Student: The target is bacterial S-formylglutathione hydrolase: MQFAVYLPDNSKDCPLLYFLSGITCTEQNFIQKSGFQQFASKHQVAVVVPDTSPRGEGVPDNEDYKLGYGAGFYLNATREPWSRNYKMYDYITKELPELISNKFEFSKSKIGIFGHSMGGGGAIQCALKNDLYKSVSAFSPICSLHNSTFAKDMFSNYLDNNLDELNTYDPLTLIKNSKKKFESIKIDVGLSDDFLKDLCIDDFIKVCDETGQKLLVTKHPGYDHGYYFINSFIEDHINYHVLILKNVD

The starting minibinder is: SRREYMFIVVGRDSDGNVRFRVSYEDSQGRIQSHNINESSFDDFEDMHDADAPDADIIRFLRRVQQ

The two are predicted to dock like this:
Amino acid sequence: MQFAVYLPDNSKDCPLLYFLSGITCTEQNFIQKSGFQQFASKHQVAVVVPDTSPRGEGVPDNEDYKLGYGAGFYLNATREPWSRNYKMYDYITKELPELISNKFEFSKSKIGIFGHSMGGGGAIQCALKNDLYKSVSAFSPICSLHNSTFAKDMFSNYLDNNLDELNTYDPLTLIKNSKKKFESIKIDVGLSDDFLKDLCIDDFIKVCDETGQKLLVTKHPGYDHGYYFINSFIEDHINYHVLILKNVD
Amino acid sequence: SRREYMFIVVGRDSDGNVRFRVSYEDSQGRIQSHNINESSFDDFEDMHDADAPDADIIRFLRRVQQ
Repeated sequence: MQFAVYLPDNSKDCPLLYFLSGITCTEQNFIQKSGFQQFASKHQVAVVVPDTSPRGEGVPDNEDYKLGYGAGFYLNATREPWSRNYKMYDYITKELPELISNKFEFSKSKIGIFGHSMGGGGAIQCALKNDLYKSVSAFSPICSLHNSTFAKDMFSNYLDNNLDELNTYDPLTLIKNSKKKFESIKIDVGLSDDFLKDLCIDDFIKVCDETGQKLLVTKHPGYDHGYYFINSFIEDHINYHVLILKNVD
Repeated sequence: SRREYMFIVVGRDSDGNVRFRVSYEDSQGRIQSHNINESSFDDFEDMHDADAPDADIIRFLRRVQQ
């Protein structure tokens, strides 16, 4: 799988951010459209942007954009033919971090994660399940795999309608049951987002209030689901991660 | 110099070997890219870490690209 690395001039022991992209994207969409580079340069932060699925000869795909290429959902598929290649949870939390640690000299402790849409839900679930990530934020995250129309076909095709498997990746379920608390989780969402109800943000807010997880949520009038929205608030997310990561030993 | 905005795309070639594409914006605002193997990437990283002049890094990348 391809991934992109933004390498700052002063990269030894620098903070590291992982950005998880949304459905239909590759590593290219964020690096071309988000405008993150000037802010990562300012703070001397490395940024790793993986692809959203496996690709290539012998890798299953589908005509529906919610399955196959661009739709890995950052989980490990358990149903054939997807189970052969679609192991995105292991890739994001094990394989890629090991490769980055072996090839680059970034900080091994000052590591954050964020993402957009499918990748926003992915960032939250990876951070709740893995102690590697010390800061977490999201743009328009899919907060409920149970209730999202984006995840319906994934649930049947990748997970064979196994609810226990879905619950291991579902942000709502994970936050409800997690003993782990972040200082905060930052979320930005556009009020003109056509998928807004499908993201289940208000349900996530409610569960976080009930469980004591602090959220920094901003709902933005006039913004939608697209990269103009991400571009408008990317500085705030990078500043947020830098601020949190300063205090990590 | 656009060294601060260097991008590295890591993938595998058709034989499964790790490949690196080092990209940067040149002095004329054009995006340049060089595909290099893992050993050449280690040398590039050593030059980067030593703050080698951009001209020397670019000359190296052009020489070792595949």

Tutor: All structures and binding effects here are computed, and would need experiments to confirm them.

Student: The binder's E4 hydrogen-bonds to target Y6 and S41 and rests against D9, while its I8 pairs backbones with target V5 and touches L7. Tighter or looser binding after E4S and I8H?

Tutor: Looser, by prediction, with no reliable bound structure. Shortening the loop's glutamate or making the strand more polar could each be responsible.

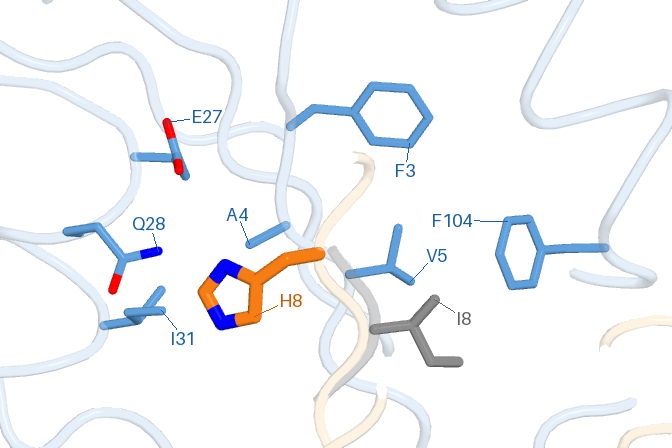
I8H is overlaid on the earlier pose near target V5, E27 and I31, with the old side chain gray, the new one orange and target residues blue. Throughout, dashed lines are the polar contacts of just the one model drawn; some don't hold up in repeat predictions, and the text doesn't count them.

Student: V10, in the binder's first strand, meets target F3 through both packing and backbone pairing. Relative to the start, is the V10L design a tighter or a looser binder?

Tutor: Looser, the predictions say, and its placement is uncertain. Valine branches near the backbone, which suits strands, so the longer leucine may fit less well.

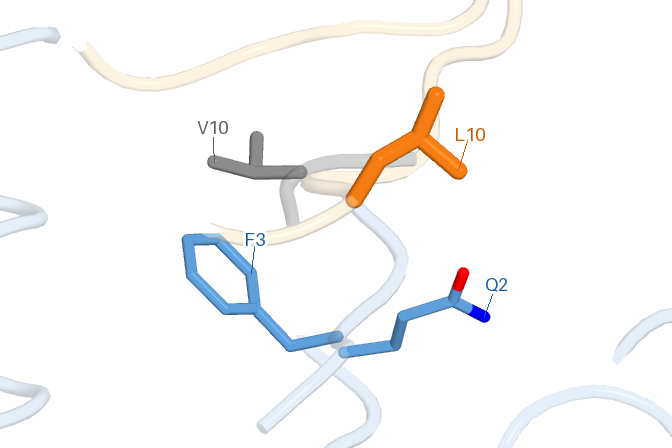
V10L is overlaid on the earlier pose beside target Q2 and F3.

Student: Does the binder do better with I8H alone, at the position that meets target V5 and L7?

Tutor: No, predicted binding is worse, and no dependable pose emerges. This change is therefore harmful even without E4S. A polar ring is probably a poor substitute for a hydrophobic, strand-favoring isoleucine.

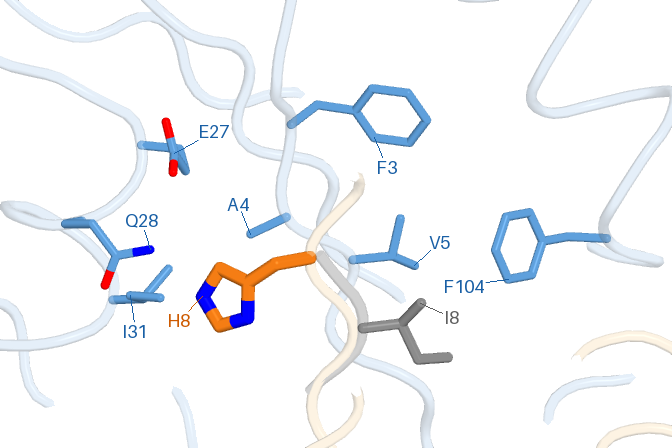
I8H is superimposed on the earlier pose among target F3, A4, V5 and I31.

Student: The binder's Y5 grazes target Y6 and Q37, and its R21, in the second strand, has no lasting contact. What's the effect of Y5H with R21M?

Tutor: Negative, as modelled, so the start remains the best design so far. There is no trustworthy complex to explain the loss, and either change could be the cause.

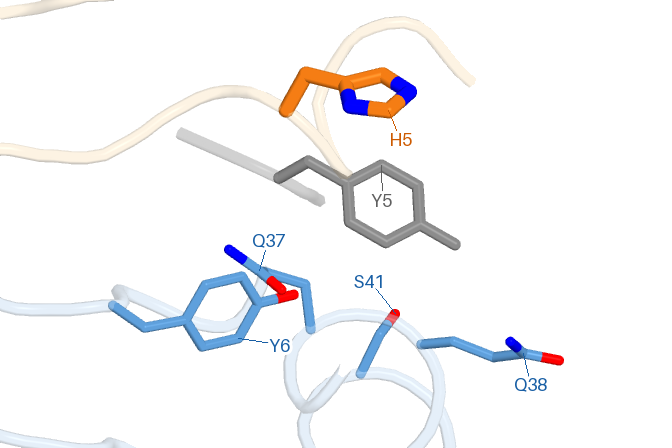
Y5H is shown with target Y6, Q37, Q38 and S41.

Student: E45, on the binder's helix, lies against target F104, while its loop residue D51 has no regular partner. I wonder whether E45Y with D51R makes a weaker binder.

Tutor: Not weaker; predicted to be far stronger, in fact, and both changes carry forward. Y45 nestles against target L7, F104 and E105 and hydrogen-bonds to the E105 backbone. R51 only brushes target D9 and N10. An aromatic ring plausibly suits this hydrophobic patch better than a carboxylate, though the gain belongs to the pair.

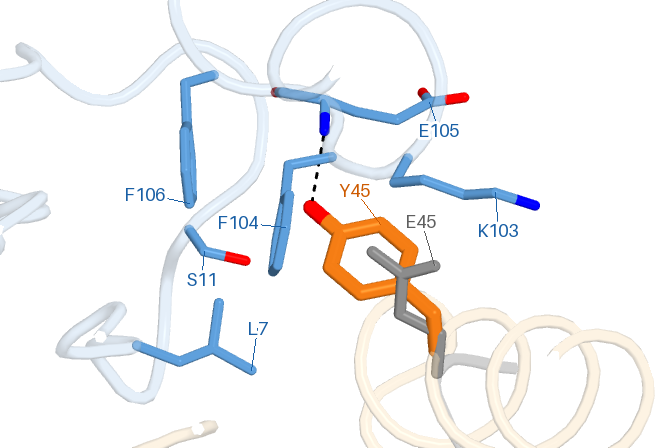
E45Y is shown with target L7, F104 and E105.

Student: On that helix, F41 leans on target F104, and D42 forms a salt bridge with target K103. Tighter or looser after F41D and D42K?

Tutor: Far looser in the prediction, with no credible docking. One change puts a charge against a hydrophobic ring and the other sets lysine against lysine, so both could hurt.

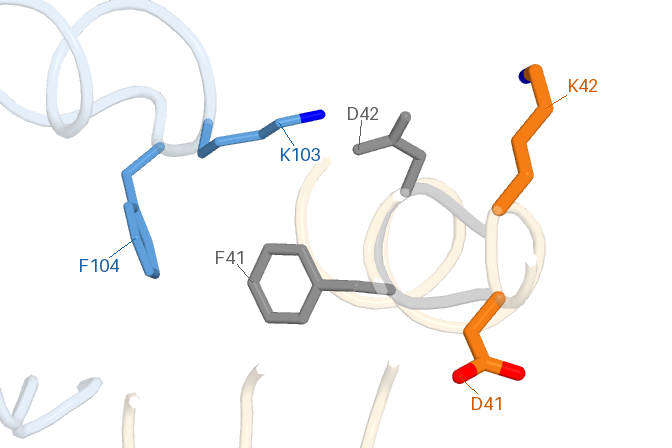
F41D and D42K are overlaid on the earlier pose beside target K103 and F104.

Student: The binder's F7 now only skims target V5 and Y6. Relative to the best design so far, does F7I bind more tightly or more loosely?

Tutor: More tightly, as computed, and it is kept. I7 packs against target L7 and F104 and pairs backbones with V5, as binder I8 does in the starting design. Its neighbors gain packing too: binder Y5 with target L7, M6 with target V5, and I8 with target Q2. The smaller, branched side chain seems to settle the strand in a shifted alignment.

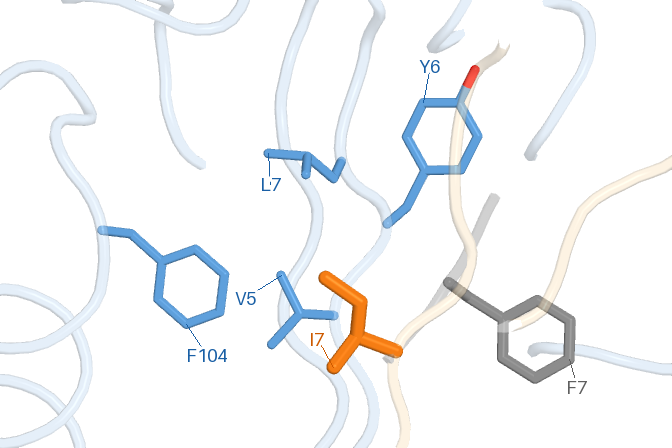
F7I is shown with target V5, Y6, L7 and F104.

Student: The binder's R3 lightly touches target D9, and its helix residue E38 packs and forms a salt bridge with target K103. Is binding better with R3K and E38Q?

Tutor: No, it is predicted to be worse. K3 has no stable contact, and Q38 hardly reaches target K103. Binder Y5 also loses its packing with target L7, and binder H48 its hydrogen bonds to the target's P8 and D9 backbone. The missing salt bridge is a likely cause, though it isn't isolated.

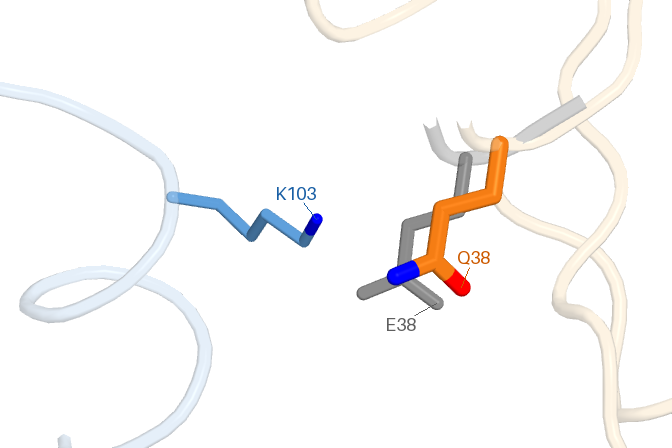
E38Q is shown beside target K103.

Student: E38V replaces that same partner of target K103, and F44R replaces a binder helix residue resting on target L7. Their joint effect?

Tutor: Negative, and the predicted loss is large, leaving no clear bound arrangement. Valine cannot form the salt bridge, and arginine brings charge to a hydrophobic contact. Either might disrupt the helix's hold.

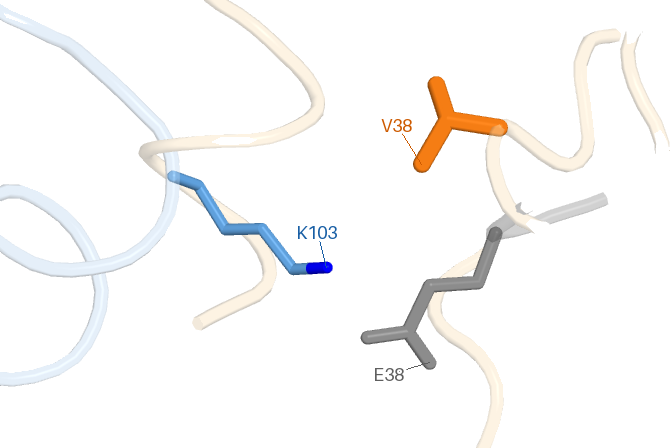
E38V is overlaid on the earlier pose next to target K103.

Student: The binder's I8 now sits against target Q2 and A4. Could you tell me whether I8N weakens binding?

Tutor: Yes, it is expected to. N8 makes only glancing contact with target F3, A4, E27 and Q28. Binder Y5 stops packing against target L7, and binder H48 loses hydrogen bonds to target D9 and S11. Together with I8H, this suggests that polar side chains suit this strand position poorly.

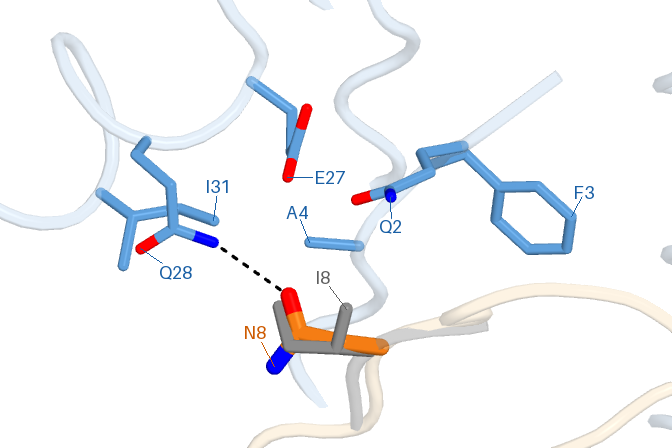
I8N is shown among target Q2, F3, A4, E27 and Q28.

Student: Binder D42 has its salt bridge to target K103, and binder Y45 covers target L7, F104 and E105 while bonding to the E105 backbone. Tighter or looser after D42Q and Y45W?

Tutor: Much looser, by prediction. W45 keeps the packing partners but lacks the hydrogen bond, and Q42 has no persistent contact. Binder H48 and R51 also lose their bonds to the target's D9 backbone. Aromatic bulk apparently cannot make up for these polar links, though each change's share is unknown.

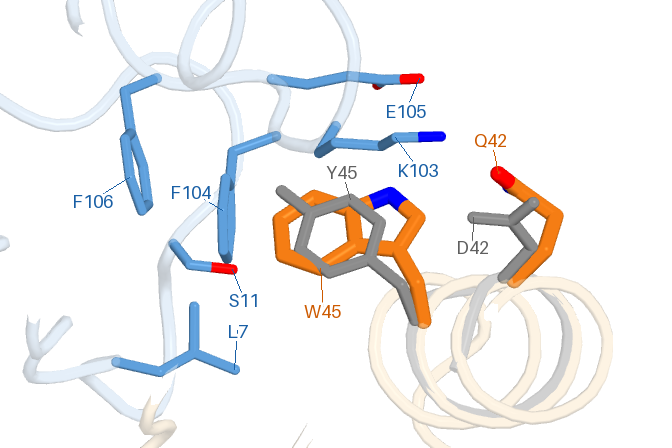
Y45W and D42Q are shown with target L7, K103, F104 and E105.

Student: Binder E4 now hydrogen-bonds to target Y6, S41 and Q44 and also touches P8 and D9, while binder F44 still meets target L7. Against the best design so far, is E4D with F44N tighter or looser?

Tutor: Far looser, as modelled, and the binder cannot be placed reliably. Aspartate may be too short for glutamate's partners, and asparagine gives up a hydrophobic ring. Both designs that replace F44 fare very badly, which suggests that the ring matters, although each includes another change.

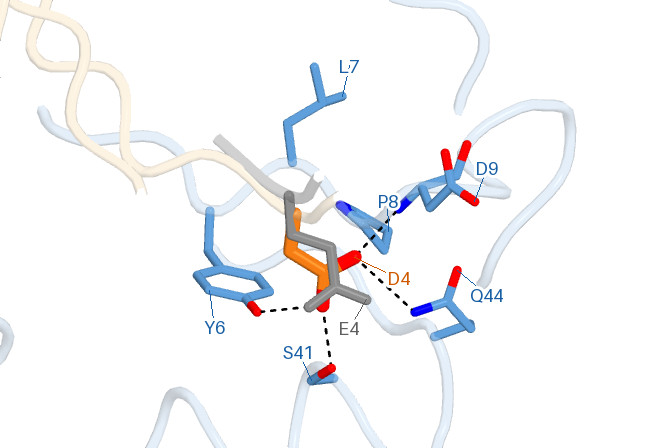
E4D is shown with target Y6, D9, S41 and Q44.

Student: Binder D49 sits near the like charge of target E105. Is binding better with D49E plus E4P, which replaces that loop partner of target Y6, S41 and Q44?

Tutor: No, predicted binding is about the same, so neither is kept. P4 retains only packing against target Y6. E49 gains a hydrogen bond to target S11 but stays near E105. Binder Y5 and M6 lose some packing, and H48 loses its bond to target D9. The contacts don't readily explain the tie: E4's bonds may be dispensable, or the new bond may compensate.

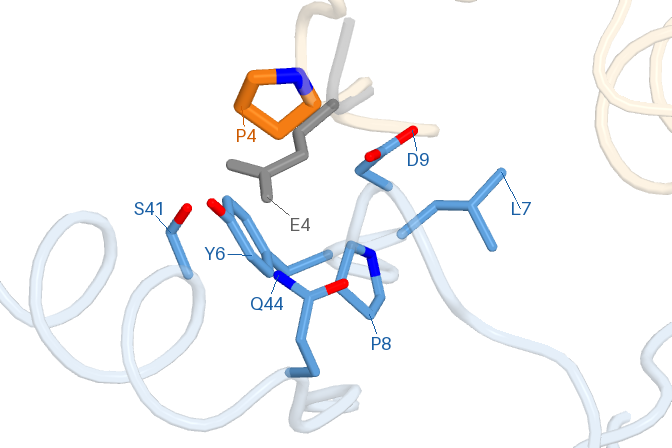
E4P is shown with target Y6, P8, S41 and Q44.

Student: With binder R3 brushing target D9 and binder D49 still near target E105, what's the effect of R3L and D49L?

Tutor: Positive, according to the prediction, and both carry forward. L3 still only brushes target D9, whereas L49 packs against target E105. Binder Y45 gives up its own packing there, and H48 its bond to the target's D9 backbone. Relief of charge repulsion, which D49E would not provide, is a plausible reason, but R3L may contribute.

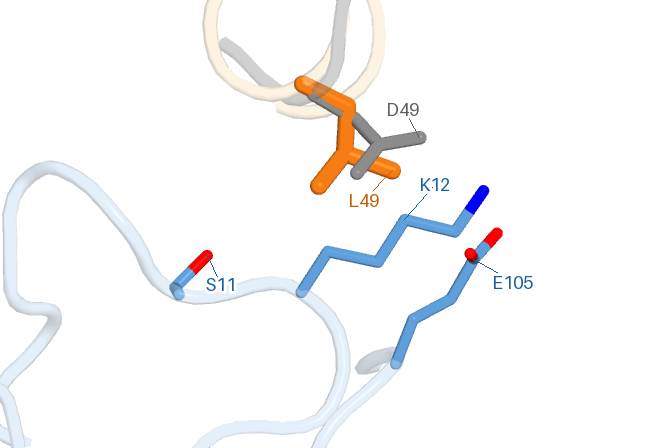
D49L is shown with target S11, K12 and E105.

Student: Binder R2 grazes target D9, and binder Y45 lies on target L7 and F104 while bonding to the E105 backbone. I wonder whether R2K with Y45H weakens binding.

Tutor: Not weaker, just about equivalent as computed, so the best design so far stands. K2 grazes the same residue. H45 packs against target F104 and hydrogen-bonds to the K103 backbone. A ring that also bonds to the target's backbone may be what counts here, since tyrosine and histidine manage that and tryptophan does not.

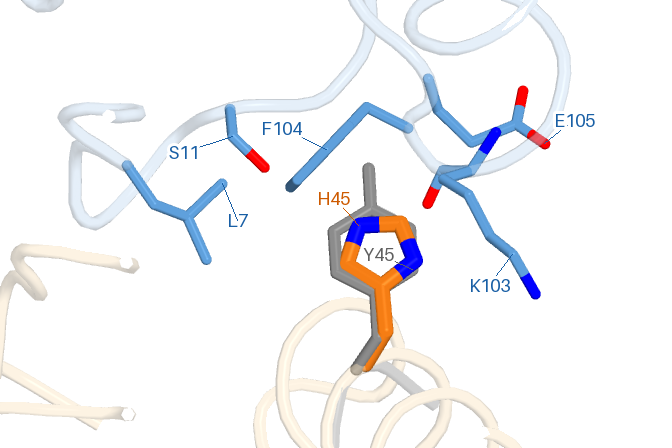
Y45H is shown with target L7, K103, F104 and E105.

Student: Binder M6 rests on target V5, Y6 and I31, and binder R51 now holds target D9 through a salt bridge and a bond to its backbone. Tighter or looser after M6D and R51V?

Tutor: Far looser, the predictions say, with no convincing complex. Aspartate would put a charge in hydrophobic surroundings, and valine cannot reproduce arginine's polar contacts. Either or both could explain it.

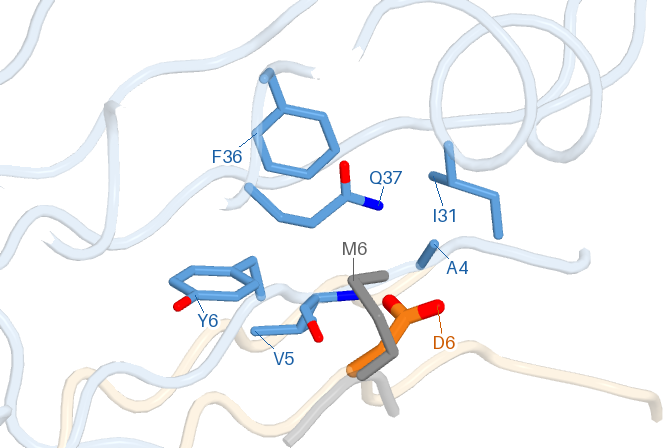
M6D is overlaid on the earlier pose near target V5, Y6 and I31.

Student: Which design is best overall?

Tutor: The one carrying R3L, F7I, E45Y, D49L and D51R, which is predicted to bind far better than the start: SRLEYMIIVVGRDSDGNVRFRVSYEDSQGRIQSHNINESSFDDFYDMHLARAPDADIIRFLRRVQQ

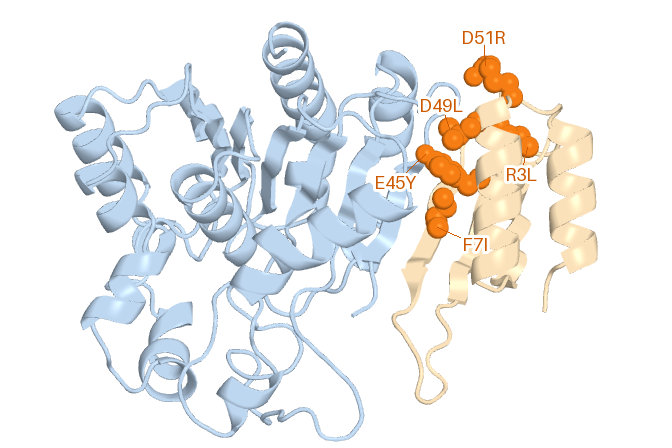
The final complex is shown with the target pale blue, the binder pale orange and side chains that differ from the start as orange spheres.

Student: What does this target want from a binder?

Tutor: The predictions favor a strand that pairs with the target's own, with binder Y5, I7 and V9 bonding to the backbones of target L7, V5 and F3. Single changes support isoleucine over phenylalanine at binder position 7, isoleucine over polar residues at 8, and valine over leucine at 10.

The remaining preferences rest on paired changes and are less certain. They favor hydrophobic M6 on the binder's strand, and aromatic F41, F44 and Y45 on its helix to cover target L7 and F104, with position 45 also bonding to the target's backbone. Around that patch, they favor acidic E38 and D42 facing target K103, R51 facing target D9, and uncharged L49 beside target E105. Binder H48 and E4 add hydrogen bonds, though E4 appears replaceable in at least one combination.

The predictions disfavor charged or small polar residues at binder positions 6, 41 and 44, giving up the salt bridges to target K103, and leaving an acid next to target E105.